# Antibody Fv variants against an acidic surface of P56860

The starting antibody Fv covered a largely helical surface of the target, UniProt P56860. This surface brought together two stretches of sequence and mixed acidic side chains with arginines and nonpolar patches of alanine, proline and phenylalanine. All structures and binding outcomes here were predictions, with no experimental measurements behind them.

Target sequence: MMTAEVRTPEQGGGPLTTEPRAPRSAPGHADASAPAFGPETDPRDIIRWALAAHPDLLMPSAFNLNGVVLLDLAAQAGYRGEVVFVDTGYHFPETLATRDRLESRYPELTFVTLNAGASPDDGQTPPDLYASDPDACCAARKVDPLQRYLKEQGPSALLNARSRDQASTRADIPFVEEGGARRRVNPLAHWTREQLEAYAAEHDLPVNPLYFDGFLSIGCWPCTRAVKPGEDARAGRWAGKGKTECGLWQGENKL

Starting Fv: VH: QVQLVQSGAEVKKPGASVKLSCKASGYTFTKYSINWVRQAPGKGLEWIAQIQPWGGRTFYNEKFKGRATLTADKSTSTAYMQLSSLRSEDTAVYFCARDTWYYGMDVWGQGTTVTVSS VL: DIVMTQSPSSLSASVGDRVTITCKASQDIRNYVAWYQQKPGKAPKALIYAASSLQSGVPDRFTGSGSGTDFTLTISSLQPEDFADYFCQQYNSEPYTFGGGTKVEIK

Modelled complex:
Amino acid sequence: MMTAEVRTPEQGGGPLTTEPRAPRSAPGHADASAPAFGPETDPRDIIRWALAAHPDLLMPSAFNLNGVVLLDLAAQAGYRGEVVFVDTGYHFPETLATRDRLESRYPELTFVTLNAGASPDDGQTPPDLYASDPDACCAARKVDPLQRYLKEQGPSALLNARSRDQASTRADIPFVEEGGARRRVNPLAHWTREQLEAYAAEHDLPVNPLYFDGFLSIGCWPCTRAVKPGEDARAGRWAGKGKTECGLWQGENKL
Amino acid sequence: QVQLVQSGAEVKKPGASVKLSCKASGYTFTKYSINWVRQAPGKGLEWIAQIQPWGGRTFYNEKFKGRATLTADKSTSTAYMQLSSLRSEDTAVYFCARDTWYYGMDVWGQGTTVTVSS
Amino acid sequence: DIVMTQSPSSLSASVGDRVTITCKASQDIRNYVAWYQQKPGKAPKALIYAASSLQSGVPDRFTGSGSGTDFTLTISSLQPEDFADYFCQQYNSEPYTFGGGTKVEIK
Repeated sequence: MMTAEVRTPEQGGGPLTTEPRAPRSAPGHADASAPAFGPETDPRDIIRWALAAHPDLLMPSAFNLNGVVLLDLAAQAGYRGEVVFVDTGYHFPETLATRDRLESRYPELTFVTLNAGASPDDGQTPPDLYASDPDACCAARKVDPLQRYLKEQGPSALLNARSRDQASTRADIPFVEEGGARRRVNPLAHWTREQLEAYAAEHDLPVNPLYFDGFLSIGCWPCTRAVKPGEDARAGRWAGKGKTECGLWQGENKL
Repeated sequence: QVQLVQSGAEVKKPGASVKLSCKASGYTFTKYSINWVRQAPGKGLEWIAQIQPWGGRTFYNEKFKGRATLTADKSTSTAYMQLSSLRSEDTAVYFCARDTWYYGMDVWGQGTTVTVSS
Repeated sequence: DIVMTQSPSSLSASVGDRVTITCKASQDIRNYVAWYQQKPGKAPKALIYAASSLQSGVPDRFTGSGSGTDFTLTISSLQPEDFADYFCQQYNSEPYTFGGGTKVEIK
């Protein structure tokens, strides 16, 4: 949908006009317990539940394979909110082209690009930080801009594209993560890469072209290479650096 | 050795239909779209339509919508274009081209000449 | 439809000359422009994608530039095999559209 506001168009038997979102004093929707989801649960049903429980749902995306599949499923399930992308200044051109194609395909969604690099006149963020301190680079260029935006917008839940099959570090991701200021919903938690690829092919989704050149996990160009046969899908991320996740999923910065 | 091989020349009368083929080899047929582009004698290039072979999704230039029909046979890695209600203005060389979307149309078929005359 | 206005429609040049061909789009197409070379009786051959990126196997005397609405193909030192027709093409949005072409002739 084209509005920035999460809308619930059929809220009851009242007039044909759409009722406003429940005021702060209305009970219930922020407290809704997640159903018992299982490996066979259609991700669209998880998304529909999340929309009903969290009209302010927000979707961060880096437009990787998982993210593109989630975006399509969410659009089918009635998601009309924001898709939030952080432009680190180091994305591959292919990643930016994928974003542009997705914008054209889903005019009903609001694509928000956050720019990591307010020009730092303070001299605290060196230009080659990705090589010398990748954790600090991710904090400055990806994590901090997204966290500032989330504080400003205050969503009660996020719609995340993580799946257990992406890496060993993600093997225990539940469908719904409780706690903190916001719920995190992972509708694709039990989907395999094979299922994601089949879905993307079947629906002709705009997938990052680098996936056809042996890139199995795509981030910023200084920290991403094609994987060798038999390697883990994320082995091309921060190769030789000892880093396997950005700070978005860990510690106090966890989305 | 990515290759697109097209069917042979056609001569048609006005009002007839033609069905052109484009056989792909050297790559996974279902991973890339096929565009159809024509070139009338002494003229420029004109995009007709695109097919996405896995799902069969098609996109048509409005100028050809209702006359052009794109299909694909995944088992033979072959794309087809049928053009109906032919007129003399449809006389052209018809190309198929693999669409790598970000990297453009990187491989083209040799072209099929269609001549429409009474 | 996005109109691609290509100029000149023809030019004559000598081997070694610098040749410049321009395309203007009727609206912003970001950098989604490709350039093709076509010799008589042959299919087009891809030269440039994404306004400025060189296709594999294409000599580096070919350069593309521009963004938004104004795009340029430059051949820095024309070779005998470069006498051909050249076309720009936008792929920002459907329908894909081509420029009218530029014939590059010897002398």

Residues were numbered sequentially along each chain, not by an antibody scheme. In the starting model, heavy-chain W101, Y102 and Y103 of CDR-H3 lay along the target helix spanning P93 to R101, while light-chain R30 and Y32 engaged target D100. Heavy-chain K31, Q52 and W54 reached the second stretch, around target A201, D204 and F212. Each trial was built on and compared with the current lead, initially this design.

## CDR-H2 and the target loop at D204

Trial 1 introduced heavy-chain F59W, and predicted affinity was essentially unchanged. Neither ring made a persistent contact with the target, so the larger one apparently had little to add. The mutation was not kept.

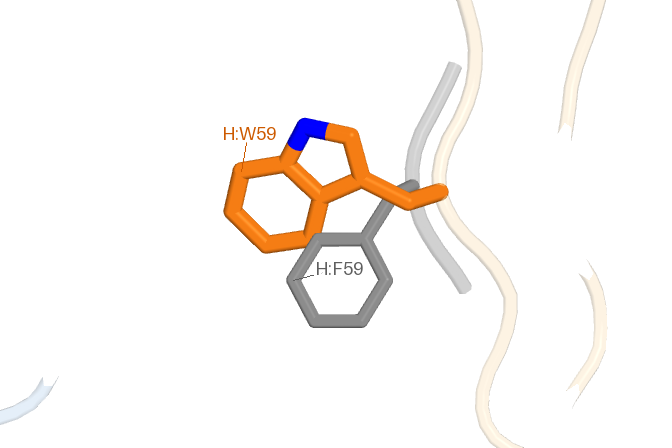
Heavy-chain F59W, with the old side chain in gray and the new one in orange; target residues, blue in close-ups, are too distant to appear here. The close-ups each come from a single predicted structure, whose polar contacts are dashed; some don't hold up in repeat predictions, and the text doesn't count them.

In trial 2, heavy-chain R57I greatly increased predicted affinity. The arginine had sat near the like charge of target R105, whereas isoleucine rested against target A200, A201 and D204. The pose shifted, bringing heavy-chain F59 against target D204 and breaking the hydrogen bond from heavy-chain Y103 to target E94. Relief of repulsion and new nonpolar contact probably both contributed. This variant became the current lead.

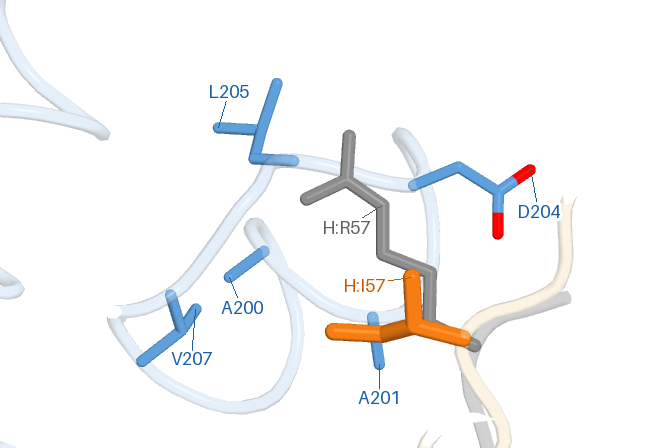
Heavy-chain R57I beside target A200, A201 and D204, with the old binder superposed on the new pose.

## CDR-H3 and the surrounding loops

Trial 3 paired heavy-chain T100Q with light-chain D28Q, giving what was expected to be a much weaker binder. Neither original residue had touched the target consistently, and the variant could not be placed with confidence, so the contacts did not explain the loss. Both mutations were dropped.

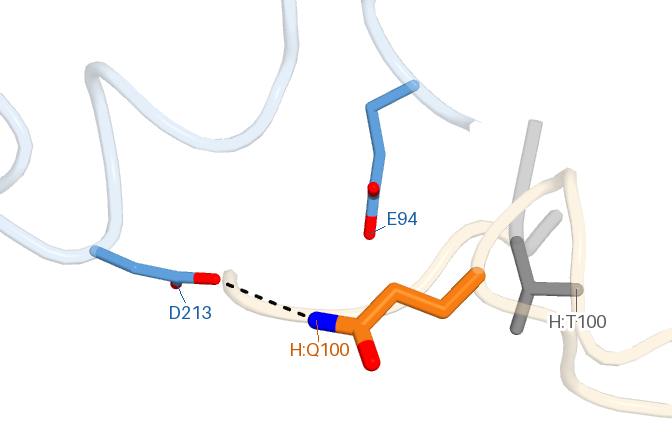
Heavy-chain T100Q with target E94 and D213.

Trial 4 tested heavy-chain T100K with light-chain D28E, and predicted affinity fell sharply. Again no reliable pose emerged. An effect on loop shape was possible, but neither mutation could be singled out, and the current lead stood.

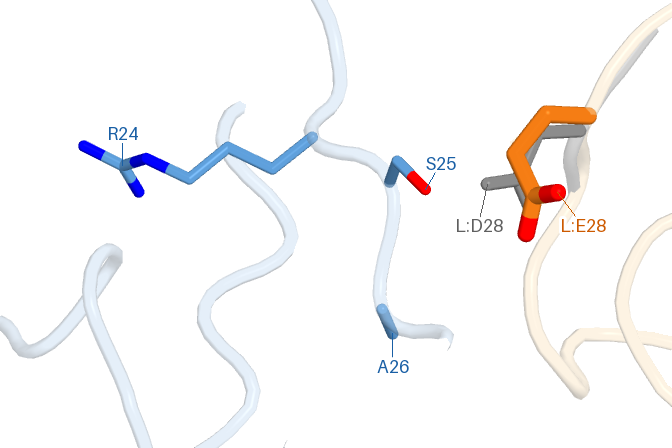
Light-chain D28E near target R24, S25 and A26, with the old binder overlaid on the new pose.

Heavy-chain F59Y and light-chain Q27Y, combined in trial 5, left predicted affinity about level. Heavy-chain Y59 hydrogen-bonded to target D204, which phenylalanine had only leaned against, and light-chain Y27 gained a hydrogen bond to the backbone of target G12. In the shifted pose, however, heavy-chain I57 left target A200 and A201, so gains and losses may have cancelled. Neither mutation was retained.

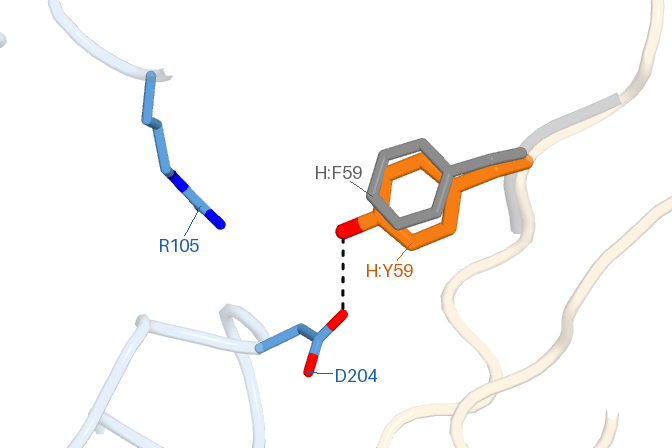
Heavy-chain F59Y with target R105 and D204, the old binder superposed on the new pose.

Trial 6 combined heavy-chain S33Y and T100R, and the result was expected to be a stronger binder. The serine and threonine had made no lasting target contact. Heavy-chain Y33 now hydrogen-bonded to the backbone of target V207, while heavy-chain R100 formed salt bridges with target E94 and D213 and lay against P209.

Arginine's long reach and broad charged group plausibly suited these carboxylates. Its share of the gain was not isolated, and the lysine variant in trial 4 suggested that a positive charge there was no guarantee. Both mutations entered the current lead.

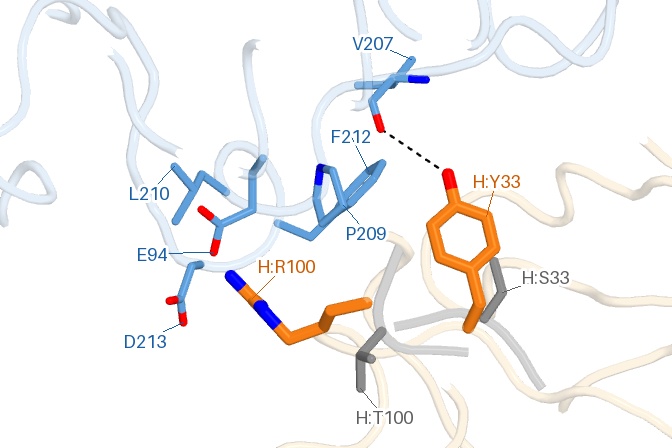
Heavy-chain T100R and S33Y among target E94, V207, P209 and D213.

## Heavy-chain contacts around target R101 and F212

In trial 7, heavy-chain Q52N caused a large decrease in predicted affinity. The glutamine had rested against target F212, and the asparagine variant had no dependable pose. Because the mutation preserved the amide and removed only a methylene group, side-chain reach seemed to matter. Glutamine was retained.

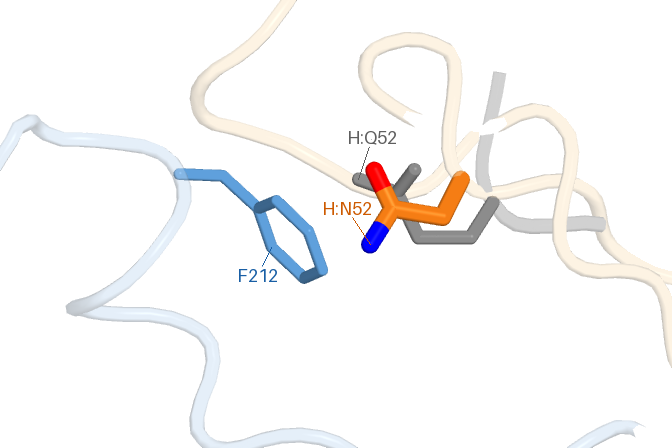
Heavy-chain Q52N beside target F212.

Trial 8 introduced heavy-chain Q50W and W101Y, a pair expected to make a far weaker binder. Heavy-chain Q50 had only grazed target R101, but heavy-chain W101 had spread across target T98, R101, P206, V207 and P209. The variant could not be positioned reliably. A smaller ring at position 101, crowding at position 50, or both could have been responsible, and the pair was discarded.

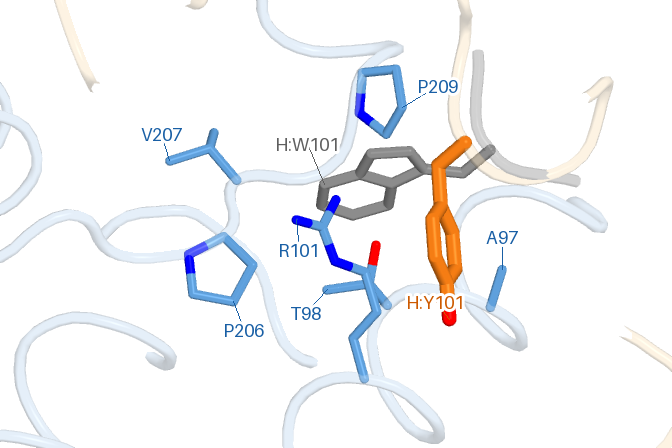
Heavy-chain W101Y surrounded by target A97, T98, R101, P206, V207 and P209.

With heavy-chain W54K in trial 9, predicted affinity dropped steeply. Tryptophan had contacted target E197 and F212, and its replacement left the binding orientation uncertain. Although lysine might have paired with the glutamate, the broad aromatic surface appeared more valuable than a complementary charge. The current lead kept its tryptophan.

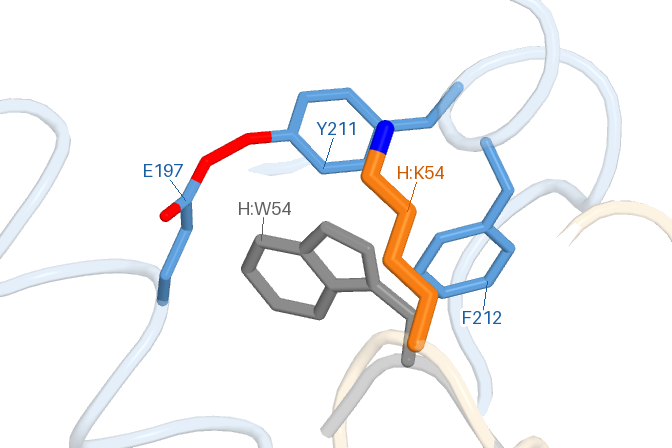
Heavy-chain W54K with target E197, Y211 and F212.

Trial 10 tested heavy-chain Q50H and T58K, and predicted affinity decreased. Histidine, like glutamine, merely brushed target R101, and heavy-chain position 58 kept its backbone hydrogen bond to target D204. Elsewhere, heavy-chain Y33 lost its bond to the target V207 backbone and heavy-chain I57 left target A200 and A201. These losses may have outweighed gains such as a salt bridge between light-chain D28 and target R7. Neither mutation was carried forward.

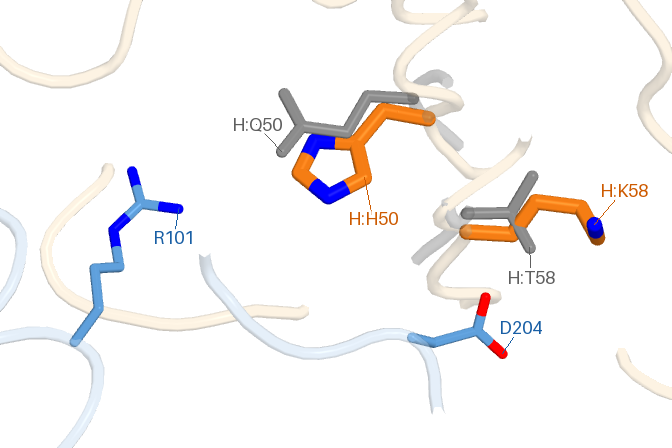
Heavy-chain T58K and Q50H near target R101 and D204.

Heavy-chain K31Y and Q50R together increased predicted affinity in trial 11. Position 31 exchanged a salt bridge with target D213 for aromatic contact with target F212. At position 50, where glutamine had hardly reached the target, arginine formed a salt bridge with target D204 despite lying near the positive charge of target R101. The pose shifted, and heavy-chain Y33 moved its hydrogen bond from the target V207 backbone to D204.

Tighter engagement of this aspartate and the new ring contact were both plausible causes, which the trial could not separate. The variant became the current lead.

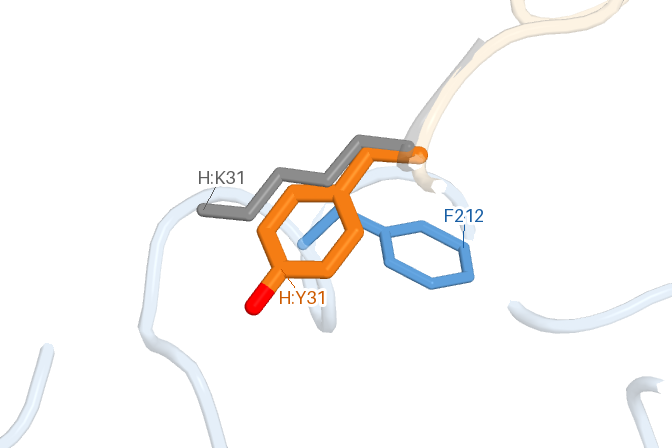
Heavy-chain K31Y beside target F212, with the old binder overlaid on the new pose.

## The CDR-H1 and CDR-L1 tyrosines

Trial 12 combined heavy-chain Y33D and Q52M, yielding a variant expected to be a much weaker binder. The tyrosine had hydrogen-bonded to target R101 and D204, and the glutamine had also lain against D204. No trustworthy pose was obtained. Aspartate may have repelled target D204 while failing to replace the ring, although methionine could also have contributed. Both mutations were rejected.

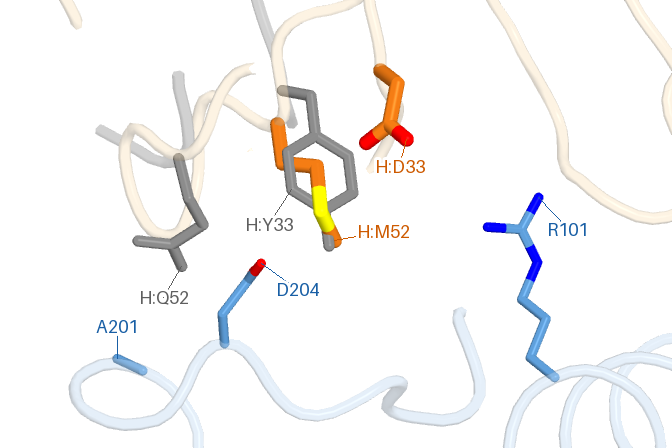
Heavy-chain Q52M and Y33D with target R101, A201 and D204.

In trial 13, heavy-chain I57Y with light-chain Y32L greatly decreased predicted affinity. The isoleucine had contacted target E202 and D204, while the light-chain tyrosine had covered target A97 and hydrogen-bonded to D100. Leucine could not supply that bond, and a ring at heavy-chain position 57 may have been too bulky. Without a reliable pose the cause remained open, and the current lead was unchanged.

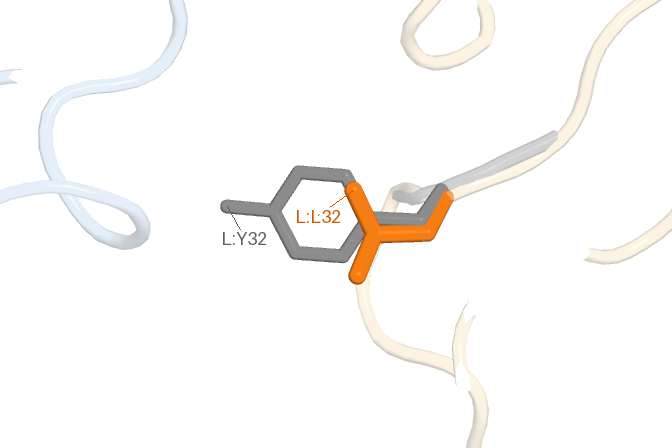
Light-chain Y32L, with the old binder superposed on the new pose and no target residue near enough to draw.

Trial 14 made the single mutation heavy-chain Y31L, and predicted affinity decreased. Leucine still touched target F212, but heavy-chain R100 lost its contact with that residue and its hydrogen bond to the target P209 backbone. A new salt bridge from light-chain E94 to target R101 apparently did not compensate. Tyrosine probably matched the phenylalanine ring better or helped position the neighbouring loop, and it was retained.

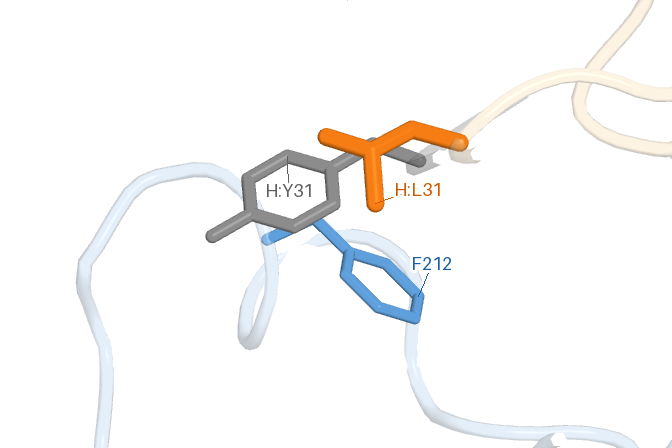
Heavy-chain Y31L beside target F212.

## The interface as a whole

The best design was that of trial 11, carrying heavy-chain K31Y, S33Y, Q50R, R57I and T100R with an unchanged light chain. Its interface was modelled with confidence, and it was expected to be a much stronger binder than the starting Fv.

Final Fv: VH: QVQLVQSGAEVKKPGASVKLSCKASGYTFTYYYINWVRQAPGKGLEWIARIQPWGGITFYNEKFKGRATLTADKSTSTAYMQLSSLRSEDTAVYFCARDRWYYGMDVWGQGTTVTVSS VL: DIVMTQSPSSLSASVGDRVTITCKASQDIRNYVAWYQQKPGKAPKALIYAASSLQSGVPDRFTGSGSGTDFTLTISSLQPEDFADYFCQQYNSEPYTFGGGTKVEIK

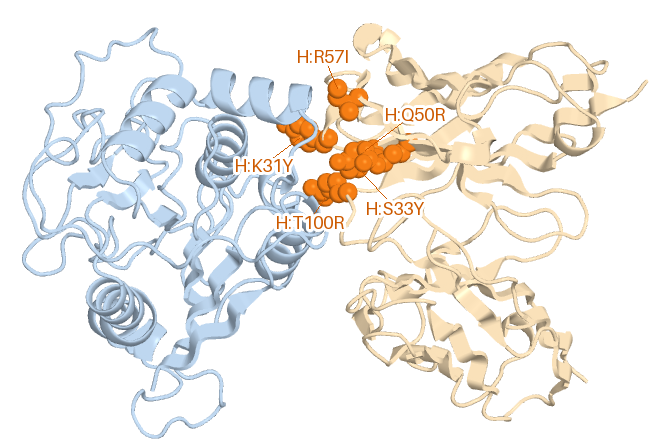
The whole final complex, with the target in pale blue, the binder in pale orange and side chains that differ from the start as orange spheres.

The predictions favored a binder that met the target's carboxylates with well-placed arginines and tyrosines. Heavy-chain R50 and Y33 engaged target D204, supported by the reach of glutamine at heavy-chain position 52 and a compact nonpolar side chain at 57. Heavy-chain R100 paired with target D213, while light-chain R30, which was never varied, joined light-chain Y32 at target D100.

The nonpolar patches suited aromatic rings in these models: heavy-chain Y31 at target F212, heavy-chain W54 at target A201, and heavy-chain W101 at target A97 and R101. The untested heavy-chain Y102 and Y103 extended this cover to target P93, E94 and P209.

Among single heavy-chain changes, the predictions disfavored arginine at position 57 near target R105, a shorter amide at 52, lysine at 54 and leucine at 31. Paired mutations argued less directly against replacing heavy-chain Y33, heavy-chain W101 or light-chain Y32, and exchanging aromatic rings at heavy-chain position 59 brought no predicted benefit.